Designing a minibinder for the HRDC domain of ribonuclease D

How does a small helical protein hold a surface that is partly greasy and partly charged? This site on the HRDC domain of ribonuclease D from Musicola paradisiaca mixes leucines and alanines with acids, bases and a loop of exposed backbone. A binder must cover the nonpolar parts while replacing the hydrogen bonds that the polar parts make with water. All structures and outcomes here are computed, and none has been measured.

Target: KGRHLACLQKLADWRLRKARERDSAVNFIVREEHLGQVARYLPGSLGELGALGLSGPEIRYHGKTLLELVAETQTMDAAE

Starting binder: SLLKEIIDLKKGIKSFVKEAIKRGDISKEELEELKKLTDMLEEAKKLYLKQAREKGGSPKLLRKAKRLFNEASYRFLMMLIAYEAKREQ

The 89-residue binder lays its third helix across the site, with some help from its first. Each round alters the template, meaning the best design so far.

Binder E5, in the first helix, rests against target N27 and hydrogen-bonds to it. What does the shorter acid of E5D do?

Prediction: The substitution is expected to help, and it enters the template. D5 keeps both interactions and adds a salt bridge to target R31, while binder F69 gains contact with target V26. The shorter side chain may place its charge more favorably.

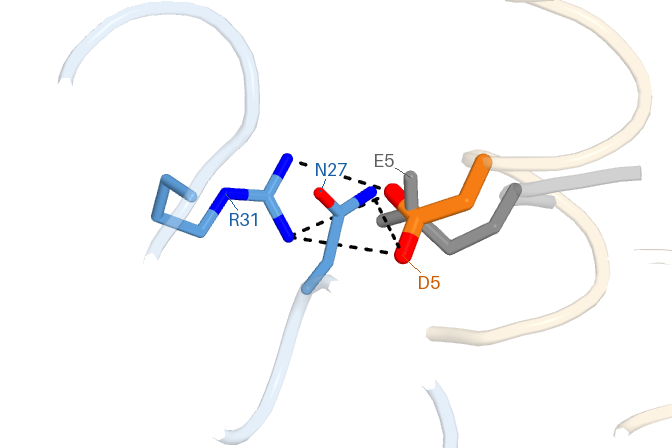
E5D near target N27 and R31, with the old side chain gray, the new one orange and target residues blue. In every panel, a dashed line is a polar contact in that particular model; the description keeps to bonds found in a majority of the models.

Binder D5 now engages target N27 and R31. In the third helix, K66 bonds to the backbone of target D23 and lies against S24 and A25. How does D5H/K66Q fare?

Prediction: This variant is expected to be a weaker binder, so the template stands. Q66 adds hydrogen bonds to the loop and H5 still reaches N27, but the bridge to R31 disappears, as does one between binder R67 and target D23. Lost charge pairing is a plausible cause, though neither substitution can be blamed alone.

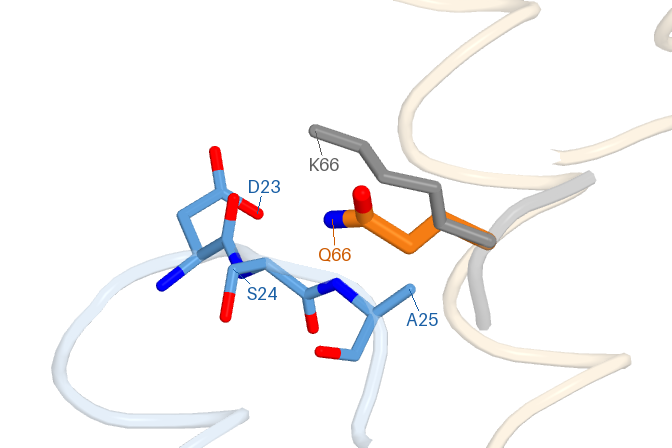
K66Q beside target D23, S24 and A25.

Take the same binder residues, D5 by target N27 and R31 and K66 on the loop. What about D5E/K66I?

Prediction: The model sees little difference, and the template stays. E5 bonds to both N27 and R31, while I66 touches S24 without the backbone bond. New packing of binder L77 against target L8 and A12 may offset losses around D23.

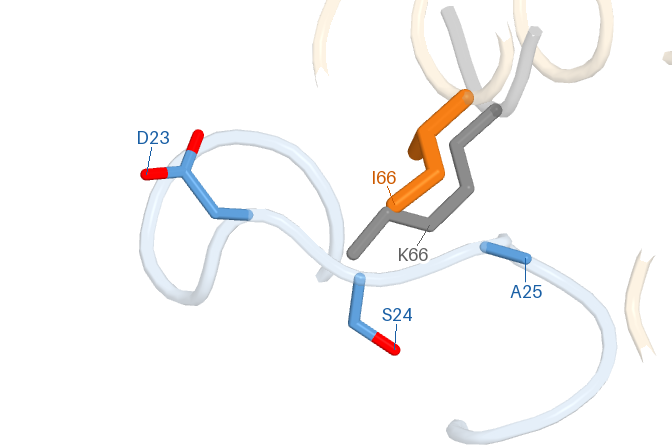
K66I with target D23, S24 and A25.

Binder L9, in the first helix, has no lasting target contact, and E88, at the end of the third, leans on target K1. What follows from L9E/E88M?

Prediction: By the model, this design is more likely to bind, and both substitutions carry forward. M88 touches target L5 as well as K1, a reasonable setting for a nonpolar chain. E9 lands near the like charge of target E32, which offers no obvious benefit. This round cannot divide the credit.

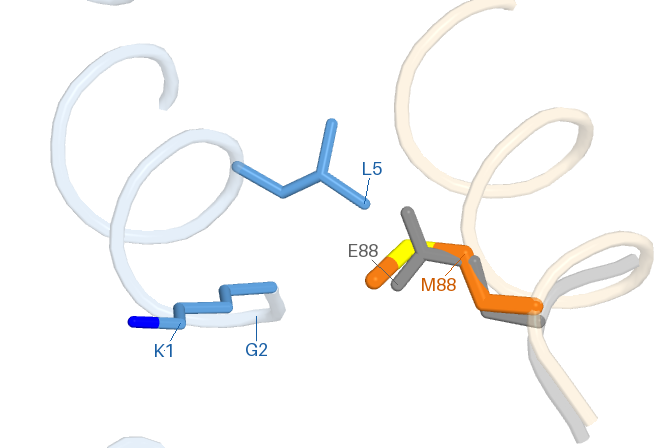
E88M near target K1, G2 and L5.

In the third helix, F69 sits against target V26, while L80 has no regular partner on the target. Does the more polar pair F69Y/L80R suit the site?

Prediction: The pair is expected to help slightly and joins the template. Y69 hydrogen-bonds to target N27, R80 forms a salt bridge with target E32, and binder L77 meets target L8. Either new polar interaction could explain the small gain.

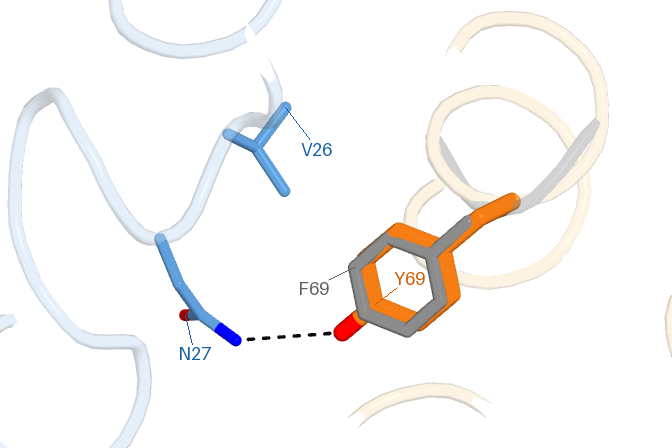
F69Y beside target V26 and N27.

Binder K66 holds the loop backbone at target D23, and L77, midway along the third helix, touches target L8. What if both become isoleucine, K66I/L77I?

Prediction: Expected binding is about the same, and neither is kept. I77 reaches target A12 and E32 as well as L8, but I66 lacks the backbone bond and binder M88 leaves target L5. Gains and losses may cancel.

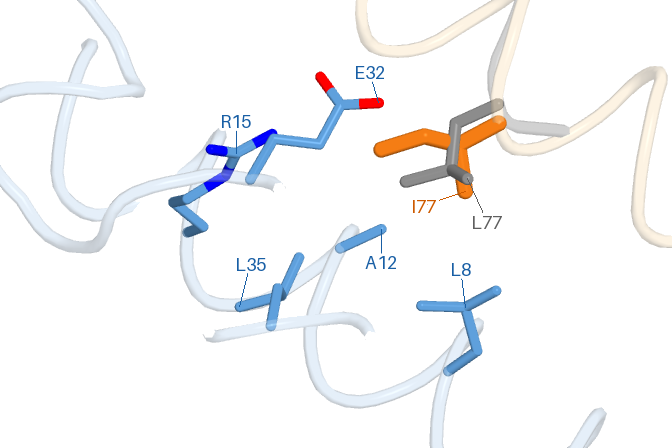
L77I among target L8, A12, R15, E32 and L35.

Near the binder's C terminus, A85 only grazes target L5, while M88 covers target K1 and L5. How are the larger side chains of A85M/M88Y received?

Prediction: Together they are expected to hurt, leaving the template unchanged. Both contact L5, but Y88 gives up K1 and binder E84 loses L5. Farther off, binder S73 loses its hydrogen bond to target E32. The added bulk may nudge the helix out of position.

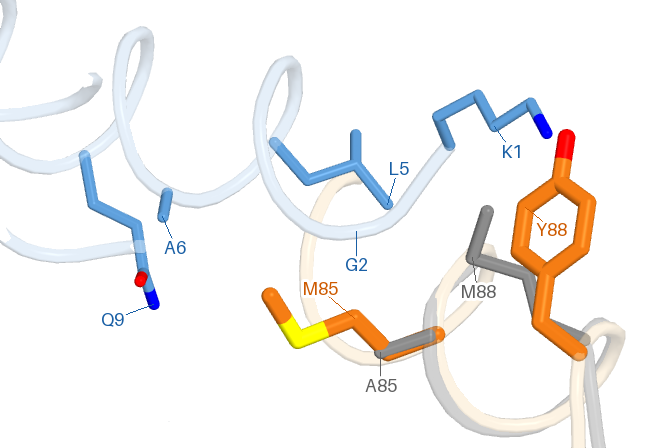
M88Y and A85M near target K1, G2, L5, A6 and Q9.

Binder K45, in the second helix, makes no sustained target contact, and E84, in the third, lies against target L5. Does removing their charges with K45M/E84L matter?

Prediction: Binding is about as likely as before, by the model, so the template holds. M45 stays off the target, L84 still touches L5, and binder D5 loses its bond to target N27. Glutamate's carbon chain may already supply enough packing at 84.

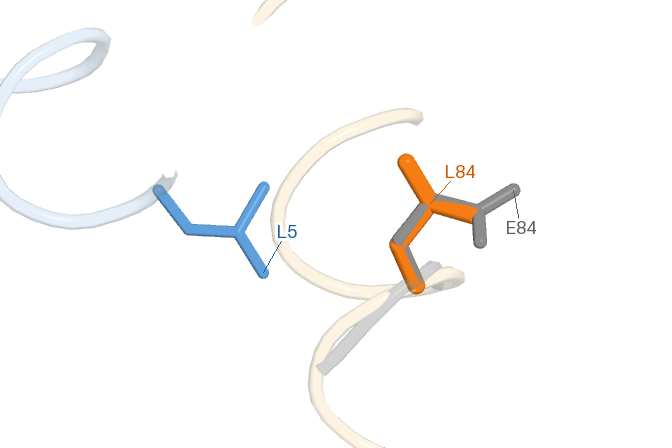
E84L beside target L5.

Binder I81, in the third helix, nestles against target L8 and Q9. What happens with I81H?

Prediction: A weaker binder is expected, and isoleucine stays. H81 keeps L8 but loses Q9. Other contacts shift both ways, with binder M78 gaining target L8, for instance, and E84 losing target L5. A flat, polar ring probably fits this patch less well than a branched hydrocarbon.

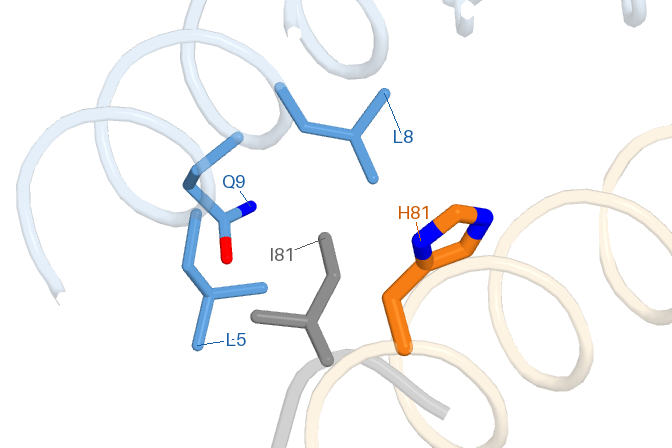
I81H with target L5, L8 and Q9.

Binder E43, in the second helix, has no persistent target contact, whereas R63, in the third, touches target D23 and forms a salt bridge with it. Where does E43K/R63S lead?

Prediction: No real change is expected, and the pair is set aside. K43 remains off the interface, S63 hydrogen-bonds to D23, and binder M88 slips from target L5. The bridge may be dispensable because binder R67 also pairs with D23.

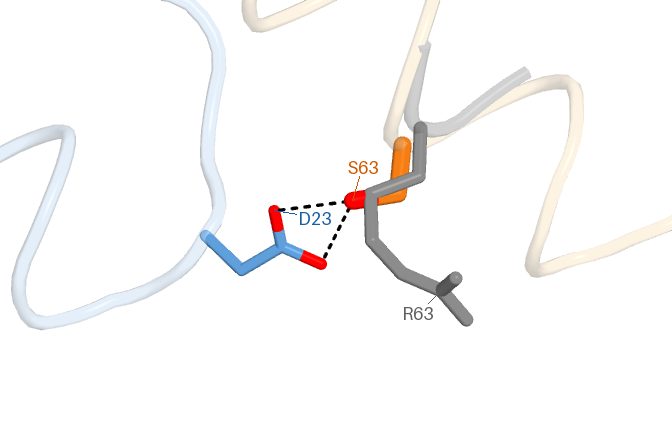
R63S beside target D23.

Binder K66 still bonds to the backbone of target D23 and lies along S24 and A25. What does K66I do alone?

Prediction: It is expected neither to help nor to hurt, so lysine remains. I66 preserves the contacts with S24 and A25 without the hydrogen bond, which suggests that this bond adds little.

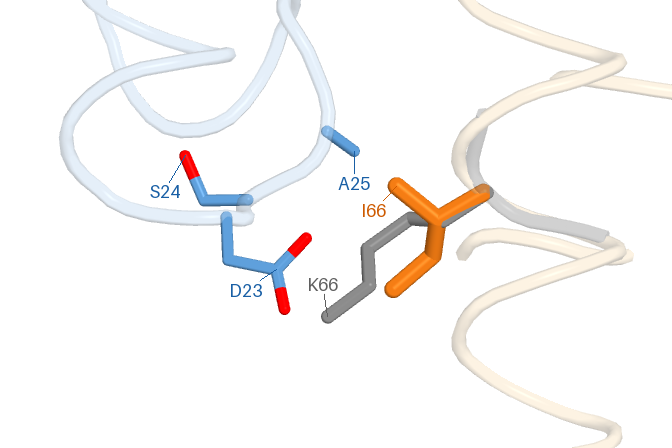
K66I at the target loop of D23, S24 and A25.

With binder K66 on that loop and M88 against target K1 and L5, what comes of K66I/M88E?

Prediction: The model rates it level with the template, which is retained. I66 lies on S24 and A25, E88 merely brushes target K1, G2 and L5, and binder R63 loses its packing against target D23. Methionine thus seems unnecessary at 88. L9E may have contributed to their joint gain, though the contacts do not show how.

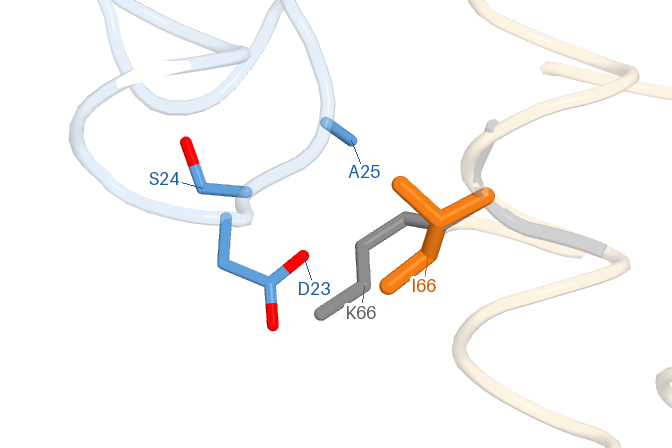
K66I next to target D23, S24 and A25.

Binder L47, in the second helix, has no stable target partner, and K66 has its usual contacts with target D23, S24 and A25. How does L47K/K66I compare?

Prediction: Expected binding hardly moves, and neither substitution is adopted. K47 finds no partner, and I66 touches only S24. Binder D5 and S73 lose hydrogen bonds while I81 gains target L5, so the rearrangements may roughly balance.

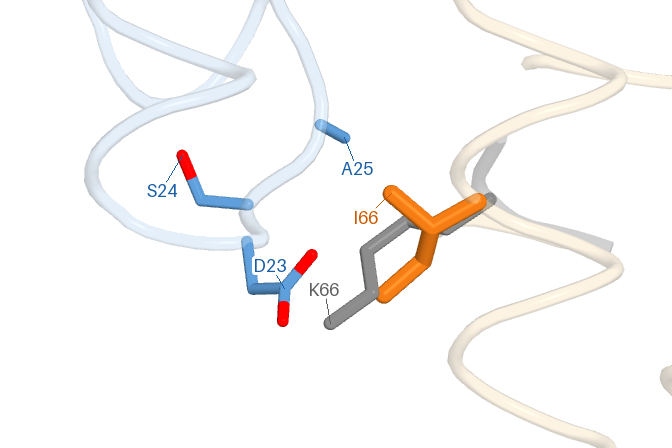
K66I shown with target D23, S24 and A25.

Binder Y69 hydrogen-bonds to target N27. What happens when Y69F removes its hydroxyl?

Prediction: The variant is about equally likely to bind, by the model, and tyrosine stays. F69 only skims target V26 and N27. Since the hydroxyl appears dispensable, the slight gain from F69Y/L80R probably owes more to R80.

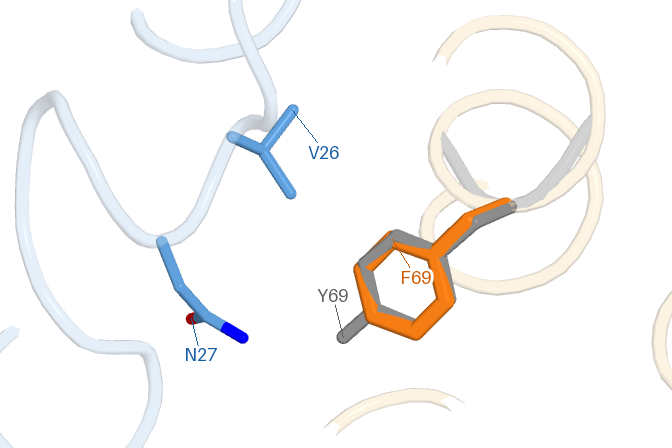
Y69F near target V26 and N27.

The best design overall carries E5D/L9E/F69Y/L80R/E88M and is expected to be a far stronger binder than the start.

Final binder: SLLKDIIDEKKGIKSFVKEAIKRGDISKEELEELKKLTDMLEEAKKLYLKQAREKGGSPKLLRKAKRLYNEASYRFLMMRIAYEAKRMQ

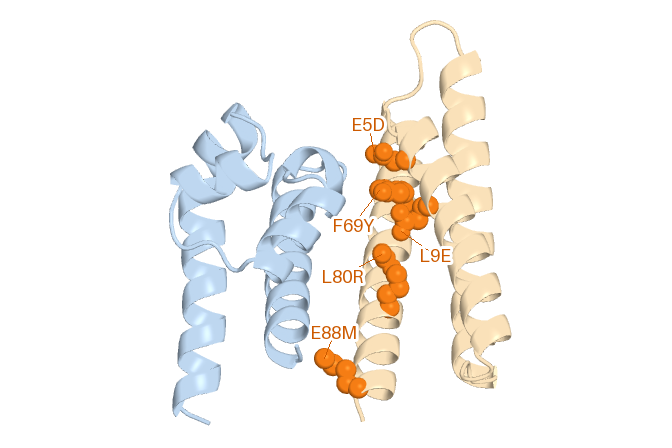
The whole final complex, with the target pale blue, the binder pale orange and side chains that differ from the start as orange spheres.

What, then, does this target want? The predictions favor a helix with a largely nonpolar face and polar partners around it. Binder Y74, L77, M78 and I81 cover target L8, Q9, A12 and L16. Binder N70 bonds to the backbone of target S24 and V26, and binder E71, S73 and Y74 pair with target R20, E32 and D13, respectively. Of these positions, only 77 and 81 are varied: the first accepts leucine or isoleucine, and the second prefers isoleucine to histidine.

Around that face, the model favors an acid at binder position 5, with aspartate the best supported, near target N27 and R31, and probably arginine at 80, opposite target E32. Binder E9 is retained without a clear explanation. Positions 63, 66, 69, 84 and 88 are more forgiving, each accepting an alternative with little predicted change. The changes to avoid, by the model, are a polar ring at 81, the combined bulk of A85M/M88Y, and D5H/K66Q, which removes the acid facing target R31.